The binder covers a surface of its target made of an exposed strand near the N-terminus, a largely hydrophobic patch on the neighbouring helices, and the loop at the C-terminal end, with charged side chains around the rim. The target is the XRE-family helix-turn-helix domain of a DNA-binding transcriptional regulator from Eubacteriales.

The target sequence is: MSQWLYQDYTIGSALKKLRTRAGLSQEQVASQLQIMNCNVSRAMYAQMETGSYGIRISVLVALKQIFKAEYEEFFVDLP

The starting design, a minibinder of 77 residues, is: SKERIIRALKEFFDEIERLMKEYPEAWPRVPIIIHLFWEDDRLRLRTEAEPSSDEPERLEVVRRFREIAEELRRALQ

Predicted structure:
Amino acid sequence: MSQWLYQDYTIGSALKKLRTRAGLSQEQVASQLQIMNCNVSRAMYAQMETGSYGIRISVLVALKQIFKAEYEEFFVDLP
Amino acid sequence: SKERIIRALKEFFDEIERLMKEYPEAWPRVPIIIHLFWEDDRLRLRTEAEPSSDEPERLEVVRRFREIAEELRRALQ
């Protein structure tokens, strides 16, 4: 677990937009992450949406697949 | 511009994902930190990548990562 992206801004608002577009609950996202061997609970994922400044690169890659998105969509809310 | 920065971030993570898939055994074993931060109203990049051993694939992952990071750093200037 040694590949991290840290930011001094959050991508939480973009995550919420992408999840809502995909029609998924936070629980469903966490379940899909666990199927993909990312150990992220619903509570952990909820914290990511509200303001986490660090994310494992593997989780970011998995979320791209779950949301069927491109990477630029995660950064649309840059300050 | 913001659109240029977002395009650069897209290219950066697309290349990272390709590197992960190209070296599925070595990638998880190379410590890497990507730090994106605002300074003087500009988005800046700090990276750390350390070979964890002298294995050829791990050295190549570090070399490729540093190359990809330099491309992003230039695009952010």

The binder's first strand pairs with the target's backbone between Ser2 and Asp8, while its first helix lies across the target's Val61, Tyr71, Glu72 and Phe75. Structures and outcomes alike are computed, so every verdict is a prediction and none a measurement. Each candidate is made from the best design so far, called the baseline, and compared with it.

The first candidate carries K10P/M20Q/I34T, and the modelled interface deteriorates sharply. In the baseline, the binder's Lys10 and Met20 rest against the target's Glu72 and Val61 respectively, and its strand residue Ile34 meets the target's Leu5 and Ile57. The candidate cannot be placed reliably. Proline may disrupt the helix while the other edits weaken hydrophobic contact, but their shares cannot be separated.

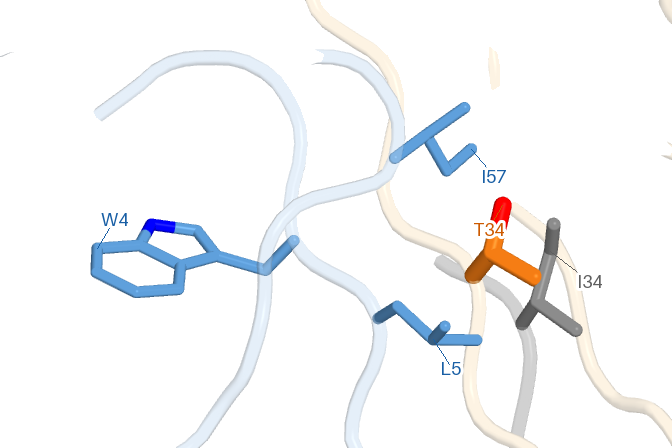
I34T beside the target's Trp4, Leu5 and Ile57, with the old side chain in gray, the new in orange and target residues in blue. Here and below, any dashes link polar atoms that lie close in one sampled model; a bond that most other predictions lack is treated as absent in the text.

F13D, in the first helix, is predicted to impair binding severely. The binder's Phe13 sits among the target's Leu5, Leu60, Tyr71 and Phe75, and with aspartate there no dependable complex emerges. A small charged group probably leaves this hydrophobic site unfilled and is costly to withdraw from water.

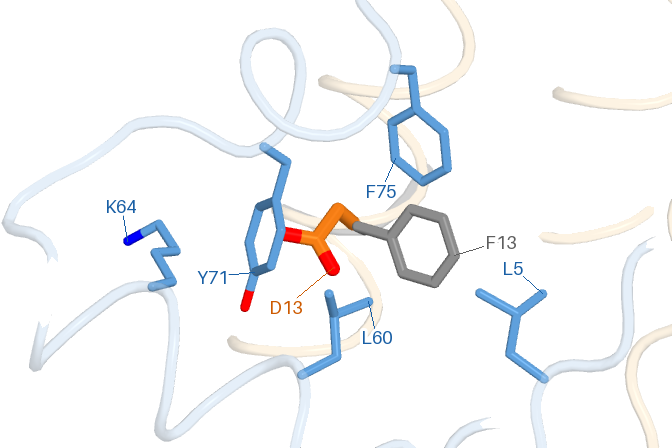
F13D, laid onto the baseline's pose, with the target's Leu5, Leu60, Lys64, Tyr71 and Phe75.

With K10R/I33E the modelled interface improves, and this candidate becomes the baseline. The binder's Arg10 keeps the lysine's contact with the target's Glu72 and adds a salt bridge to it, while on the binder's strand Glu33 lies against the target's Tyr6 as isoleucine did. Arginine is a plausible match for this acidic rim, although the gain cannot be assigned to either edit.

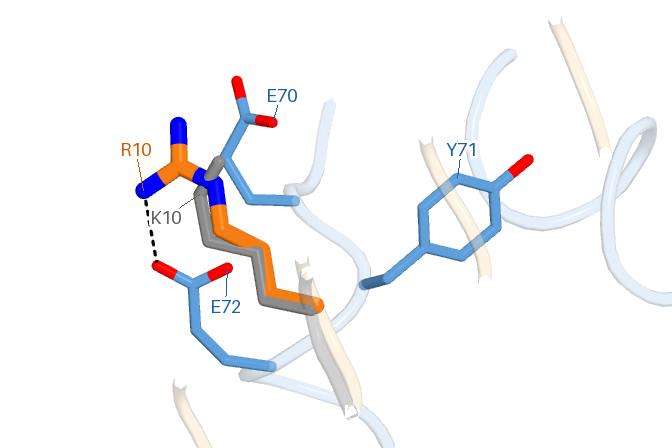
K10R with the target's Glu70, Tyr71 and Glu72.

K2E/I6D/L36I is predicted to impair binding. The binder's Lys2 hydrogen-bonds to the backbone of the target's Val76 and Leu78, whereas glutamate finds no lasting partner, and the new Asp6 brings negative charge close to the target's Glu72. On the binder's strand, Ile36 reaches the target's Phe75 but loses the backbone bond to Asp8. Elsewhere, binder Arg10 gains a salt bridge to target Glu70, and binder Glu17 loses its bridge to target Lys64. The losses and the repulsion seem to outweigh the gains.

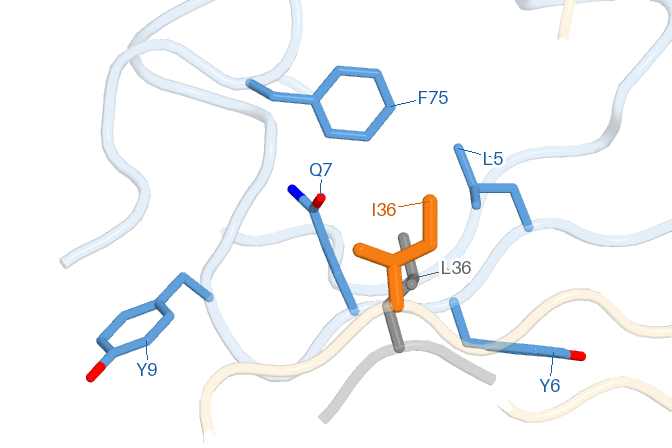
L36I with the target's Leu5, Tyr6, Gln7, Tyr9 and Phe75.

Under R10H/E17F/E33R the modelled interface deteriorates greatly, leaving the binder's placement uncertain. In the baseline, Glu17 of the first helix touches the target's Val61, hydrogen-bonds to its Tyr71 and pairs with its Lys64. Phenylalanine can supply neither polar interaction, and a mostly neutral histidine is unlikely to keep the salt bridge from binder position 10 to the target's Glu72. Any of the edits may contribute.

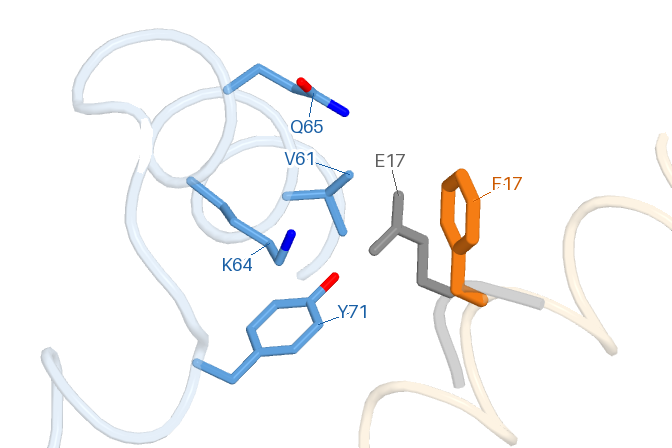
E17F with the target's Val61, Lys64, Gln65 and Tyr71.

The candidate I6K/I34D is predicted to impair binding heavily. The binder's Asp34 still touches the target's Ile57, but no longer meets its Leu5 or pairs with the backbone of its Trp4 and Tyr6. The whole binder shifts: its residue 6 moves from the target's Glu72 to Leu78, and its Phe13 parts from the target's Leu5. Charge on the hydrophobic face of the strand is a likely cause, though it is not tested alone.

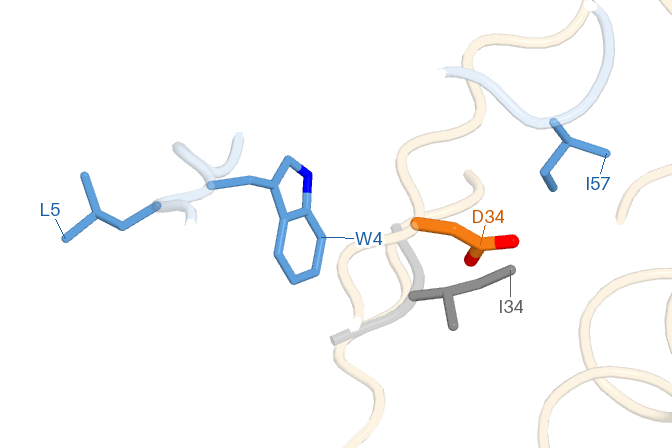
I34D with the target's Trp4, Leu5 and Ile57.

When E17Y is made alone, the modelled interface deteriorates drastically. No trustworthy arrangement of the chains remains, so the explanation rests on the old contacts. Tyrosine removes the carboxylate that engages the target's Lys64 and Tyr71, and its ring may be too bulky for the space beside the target's Val61.

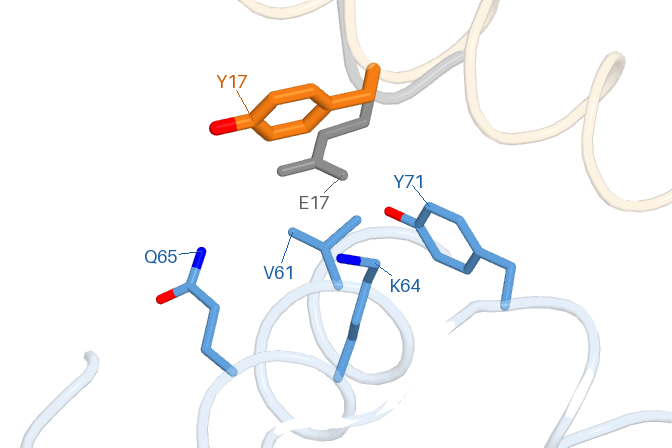
E17Y with the target's Val61, Lys64, Gln65 and Tyr71.

P28E, in the binder's second helix, is predicted to improve binding and is carried forward. Proline only grazes the target's Met1 and Gln3, and glutamate does the same while also brushing its Arg56. Attraction to that arginine or a change in the helix backbone could help, but such faint contacts do not settle the reason.

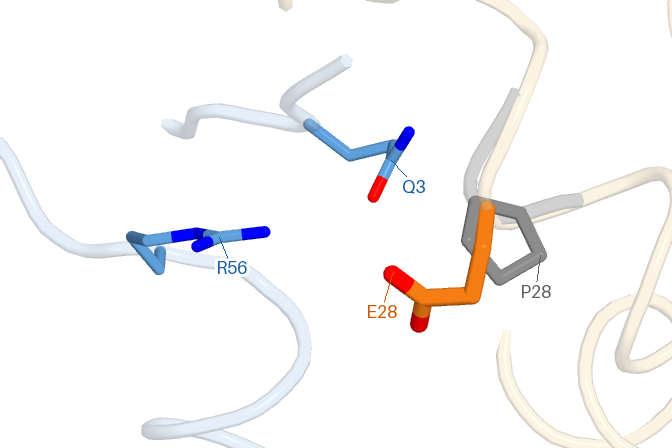
P28E with the target's Gln3 and Arg56.

E17Y/E28H/L43E makes the modelled interface deteriorate steeply, and the complex is no longer predicted with confidence. The binder's Glu28 and its second-strand Leu43 are peripheral in the baseline, the latter just reaching the target's Tyr9. Since E17Y alone has a similar effect, it could account for this result, leaving the other edits unjudged.

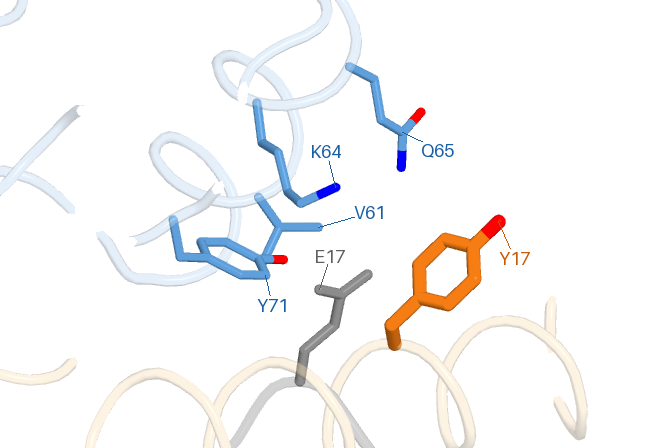
E17Y among the target's Val61, Lys64, Gln65 and Tyr71.

Together, R10Y/E17D/W38Q are predicted to impair binding greatly, again without a reliable structure. Tyrosine cannot form the salt bridges that the binder's Arg10 now makes with the target's Glu70 and Glu72, and aspartate has less reach toward the target's Lys64. Glutamine lacks the broad ring that the binder's Trp38 lays against the target's Tyr9, Leu78 and Pro79. These changes may well compound one another.

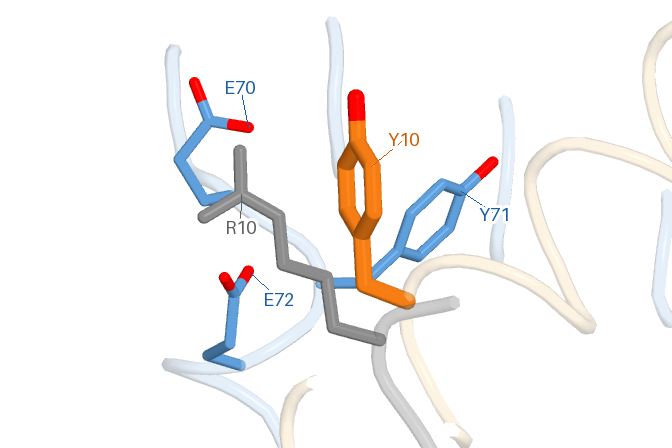
R10Y with the target's Glu70, Tyr71 and Glu72.

The next candidate carries I6L/E15A/R29G, and the modelled interface improves, giving a new baseline. In the binder's first helix, Ile6 touches the target's Glu72, Phe75 and Leu78, whereas leucine keeps only Phe75. Binder position 15 has no consistent contact before or after, and glycine at 29 gives up a marginal one with the target's Met1. The contacts do not explain the gain, though leucine and alanine both favor helices and may steady this one.

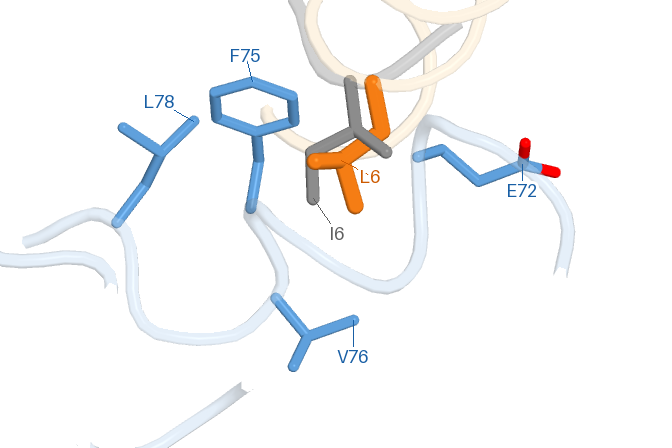
I6L with the target's Glu72, Phe75, Val76 and Leu78.

R10K leaves the modelled interface essentially unchanged, and the baseline keeps arginine. Lysine still lies against the target's Glu70 and Glu72, though it forms a salt bridge only with Glu70. Either positive side chain appears to serve here, which cautions against crediting the earlier K10R/I33E gain to the Glu72 bridge alone.

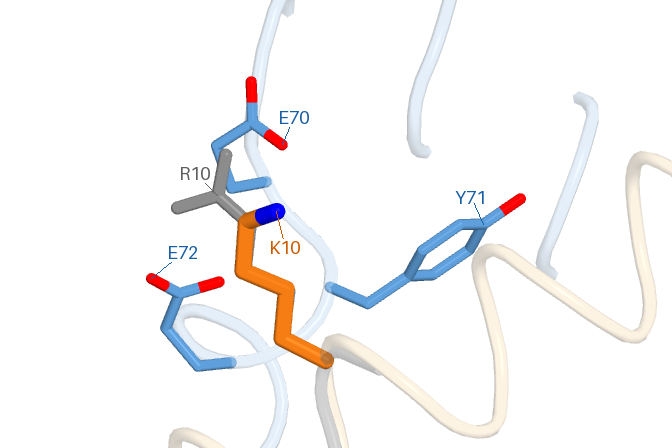
R10K with the target's Glu70, Tyr71 and Glu72.

With I34L/W38N, both in the binder's first strand, the modelled interface deteriorates. Leucine preserves the backbone pairing and the contacts with the target's Leu5 and Ile57. Asparagine keeps the hydrogen bond to the target's Asp8 but loses the tryptophan's contact with its Pro79. That is the visible loss, although leucine's weaker preference for strands may matter too.

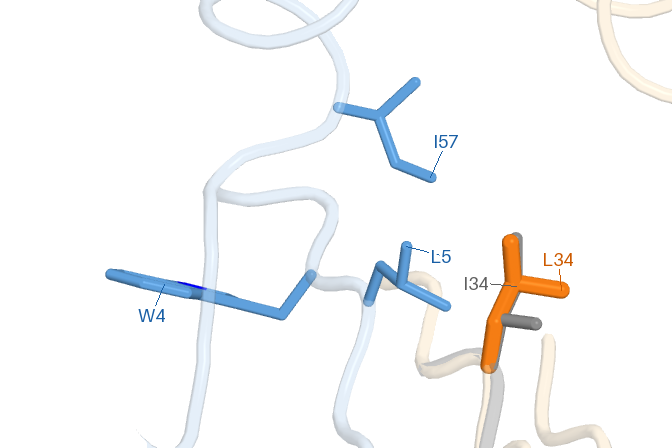
I34L with the target's Trp4, Leu5 and Ile57.

L6V/R10K/E28P is predicted to impair binding strongly. The binder's Val6 touches the target's Glu72 as well as Phe75, its Lys10 now makes no salt bridge, and its Pro28 remains at the fringe. Because R10K alone is neutral, suspicion falls on the reversal of the favorable P28E and on valine, a poorer helix former than leucine, though the edits may also interact.

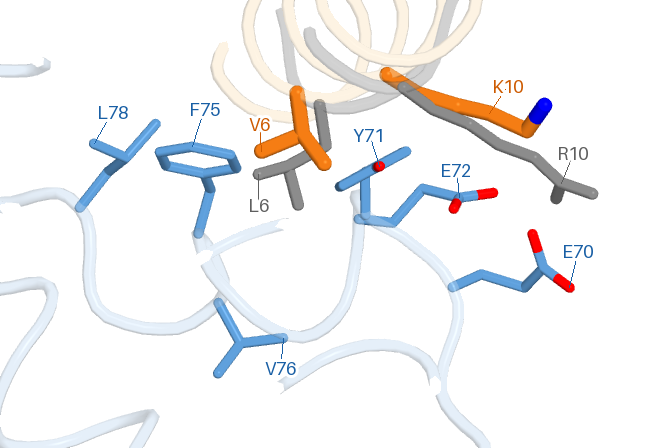
L6V and R10K with the target's Glu70, Tyr71, Glu72, Phe75, Val76 and Leu78.

For L6M/E17R, the modelled interface deteriorates by a wide margin. The binder's Met6 spreads over the target's Glu72, Phe75 and Leu78. Its Arg17 retains contact with the target's Val61 but loses the interactions with Tyr71 and Lys64. Reversing the charge near that lysine is the more obvious liability, but methionine's part is not isolated.

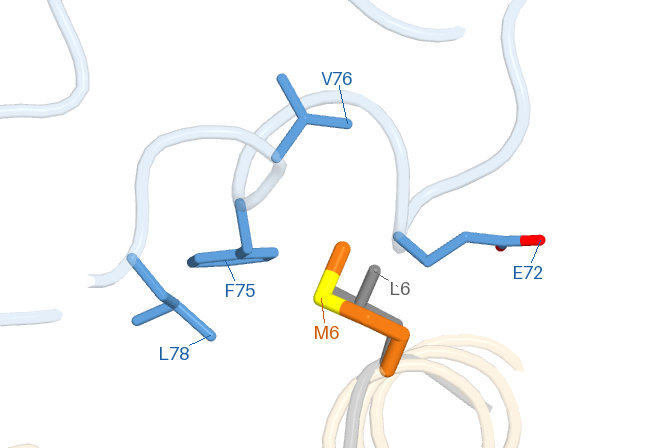
L6M with the target's Glu72, Phe75, Val76 and Leu78.

The pair I5V/I32F is predicted to impair binding. Position 5 of the binder's first helix only skims the target's Leu78 with either side chain. On the binder's strand, Phe32 still contacts the target's Gln3 and pairs with its Trp4, but the backbone bond to its Ser2 disappears. The larger ring may loosen this end of the pairing, and valine could add a cost in the helix.

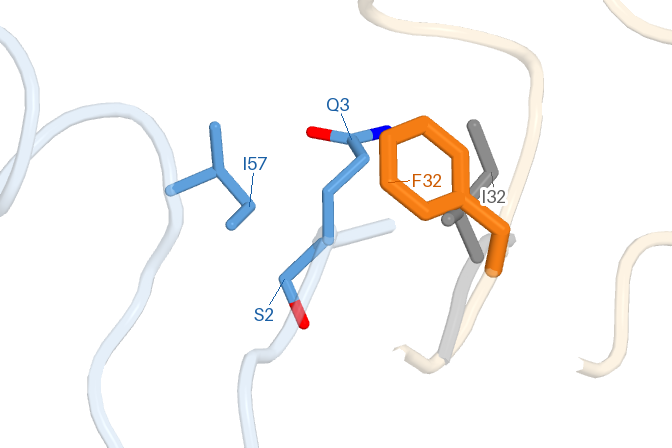
I32F with the target's Ser2, Gln3 and Ile57.

After E17D/E33K, predicted binding is about the same, and the baseline stands. The binder's Asp17 keeps the hydrogen bond to the target's Tyr71 while losing its Val61 and Lys64 as partners, and the binder's Lys33 rests on the target's Tyr6 as glutamate does. Unless the edits offset each other, the Lys64 salt bridge is dispensable and binder position 33 accepts either charge.

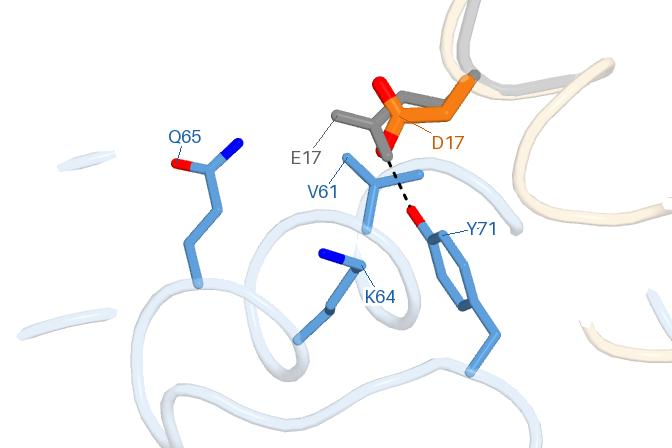
E17D with the target's Val61, Lys64, Gln65 and Tyr71.

E17M on its own is predicted to impair binding severely. Methionine still lies against the target's Val61 and Tyr71 but forms neither the hydrogen bond nor the salt bridge. Elsewhere, binder Leu6 gains contact with target Glu72, and binder Asp14 is no longer close to target Glu70, yet these changes do not compensate. Set beside the aspartate result, this suggests that an acidic group bonded to the target's Tyr71 matters more here than nonpolar contact.

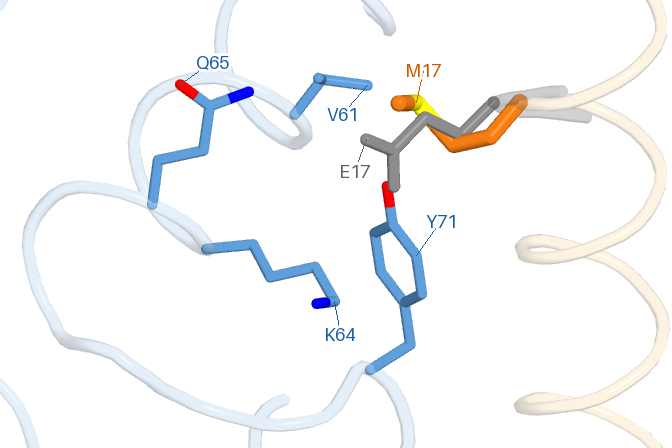
E17M with the target's Val61, Lys64, Gln65 and Tyr71.

The best design overall carries I6L/K10R/E15A/P28E/R29G/I33E, and its confidently modelled interface is greatly improved over the start. Its sequence is: SKERILRALREFFDAIERLMKEYPEAWEGVPIEIHLFWEDDRLRLRTEAEPSSDEPERLEVVRRFREIAEELRRALQ

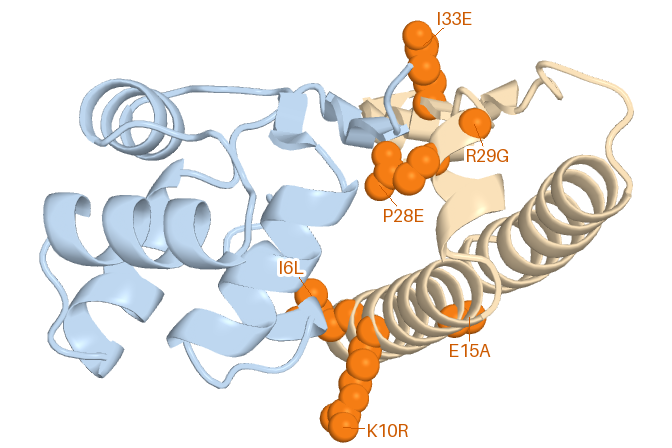
The final complex, with the target in pale blue, the binder in pale orange and side chains that differ from the start as orange spheres.

The predictions favor a binder that pairs a strand with the target's Ser2 to Asp8 and covers the adjoining hydrophobic patch with a helix. On the binder's strand, they favor keeping Ile32, Ile34 and Leu36, the latter two against the target's Leu5, with Trp38 over the target's Pro79. On the helix, they favor Phe13 in the site lined by the target's Leu5, Leu60, Tyr71 and Phe75, leucine at position 6 beside that Phe75, and Lys2 reaching the backbone of the target's C-terminal loop. Binder position 17 appears to need an acidic side chain that can hydrogen-bond to the target's Tyr71, while position 10 suits arginine or lysine facing the target's Glu70 and Glu72. At the binder's periphery, glutamate is preferred to proline at 28, and 33 seems permissive.

The predictions disfavor aspartate at binder position 13 and aromatic, nonpolar or positive replacements at 17. With less certainty, because the edits come in groups, they also argue against polar residues at 34, acidic residues at 2 and 6, proline within the first helix, and any change that loosens the backbone pairing between the strands.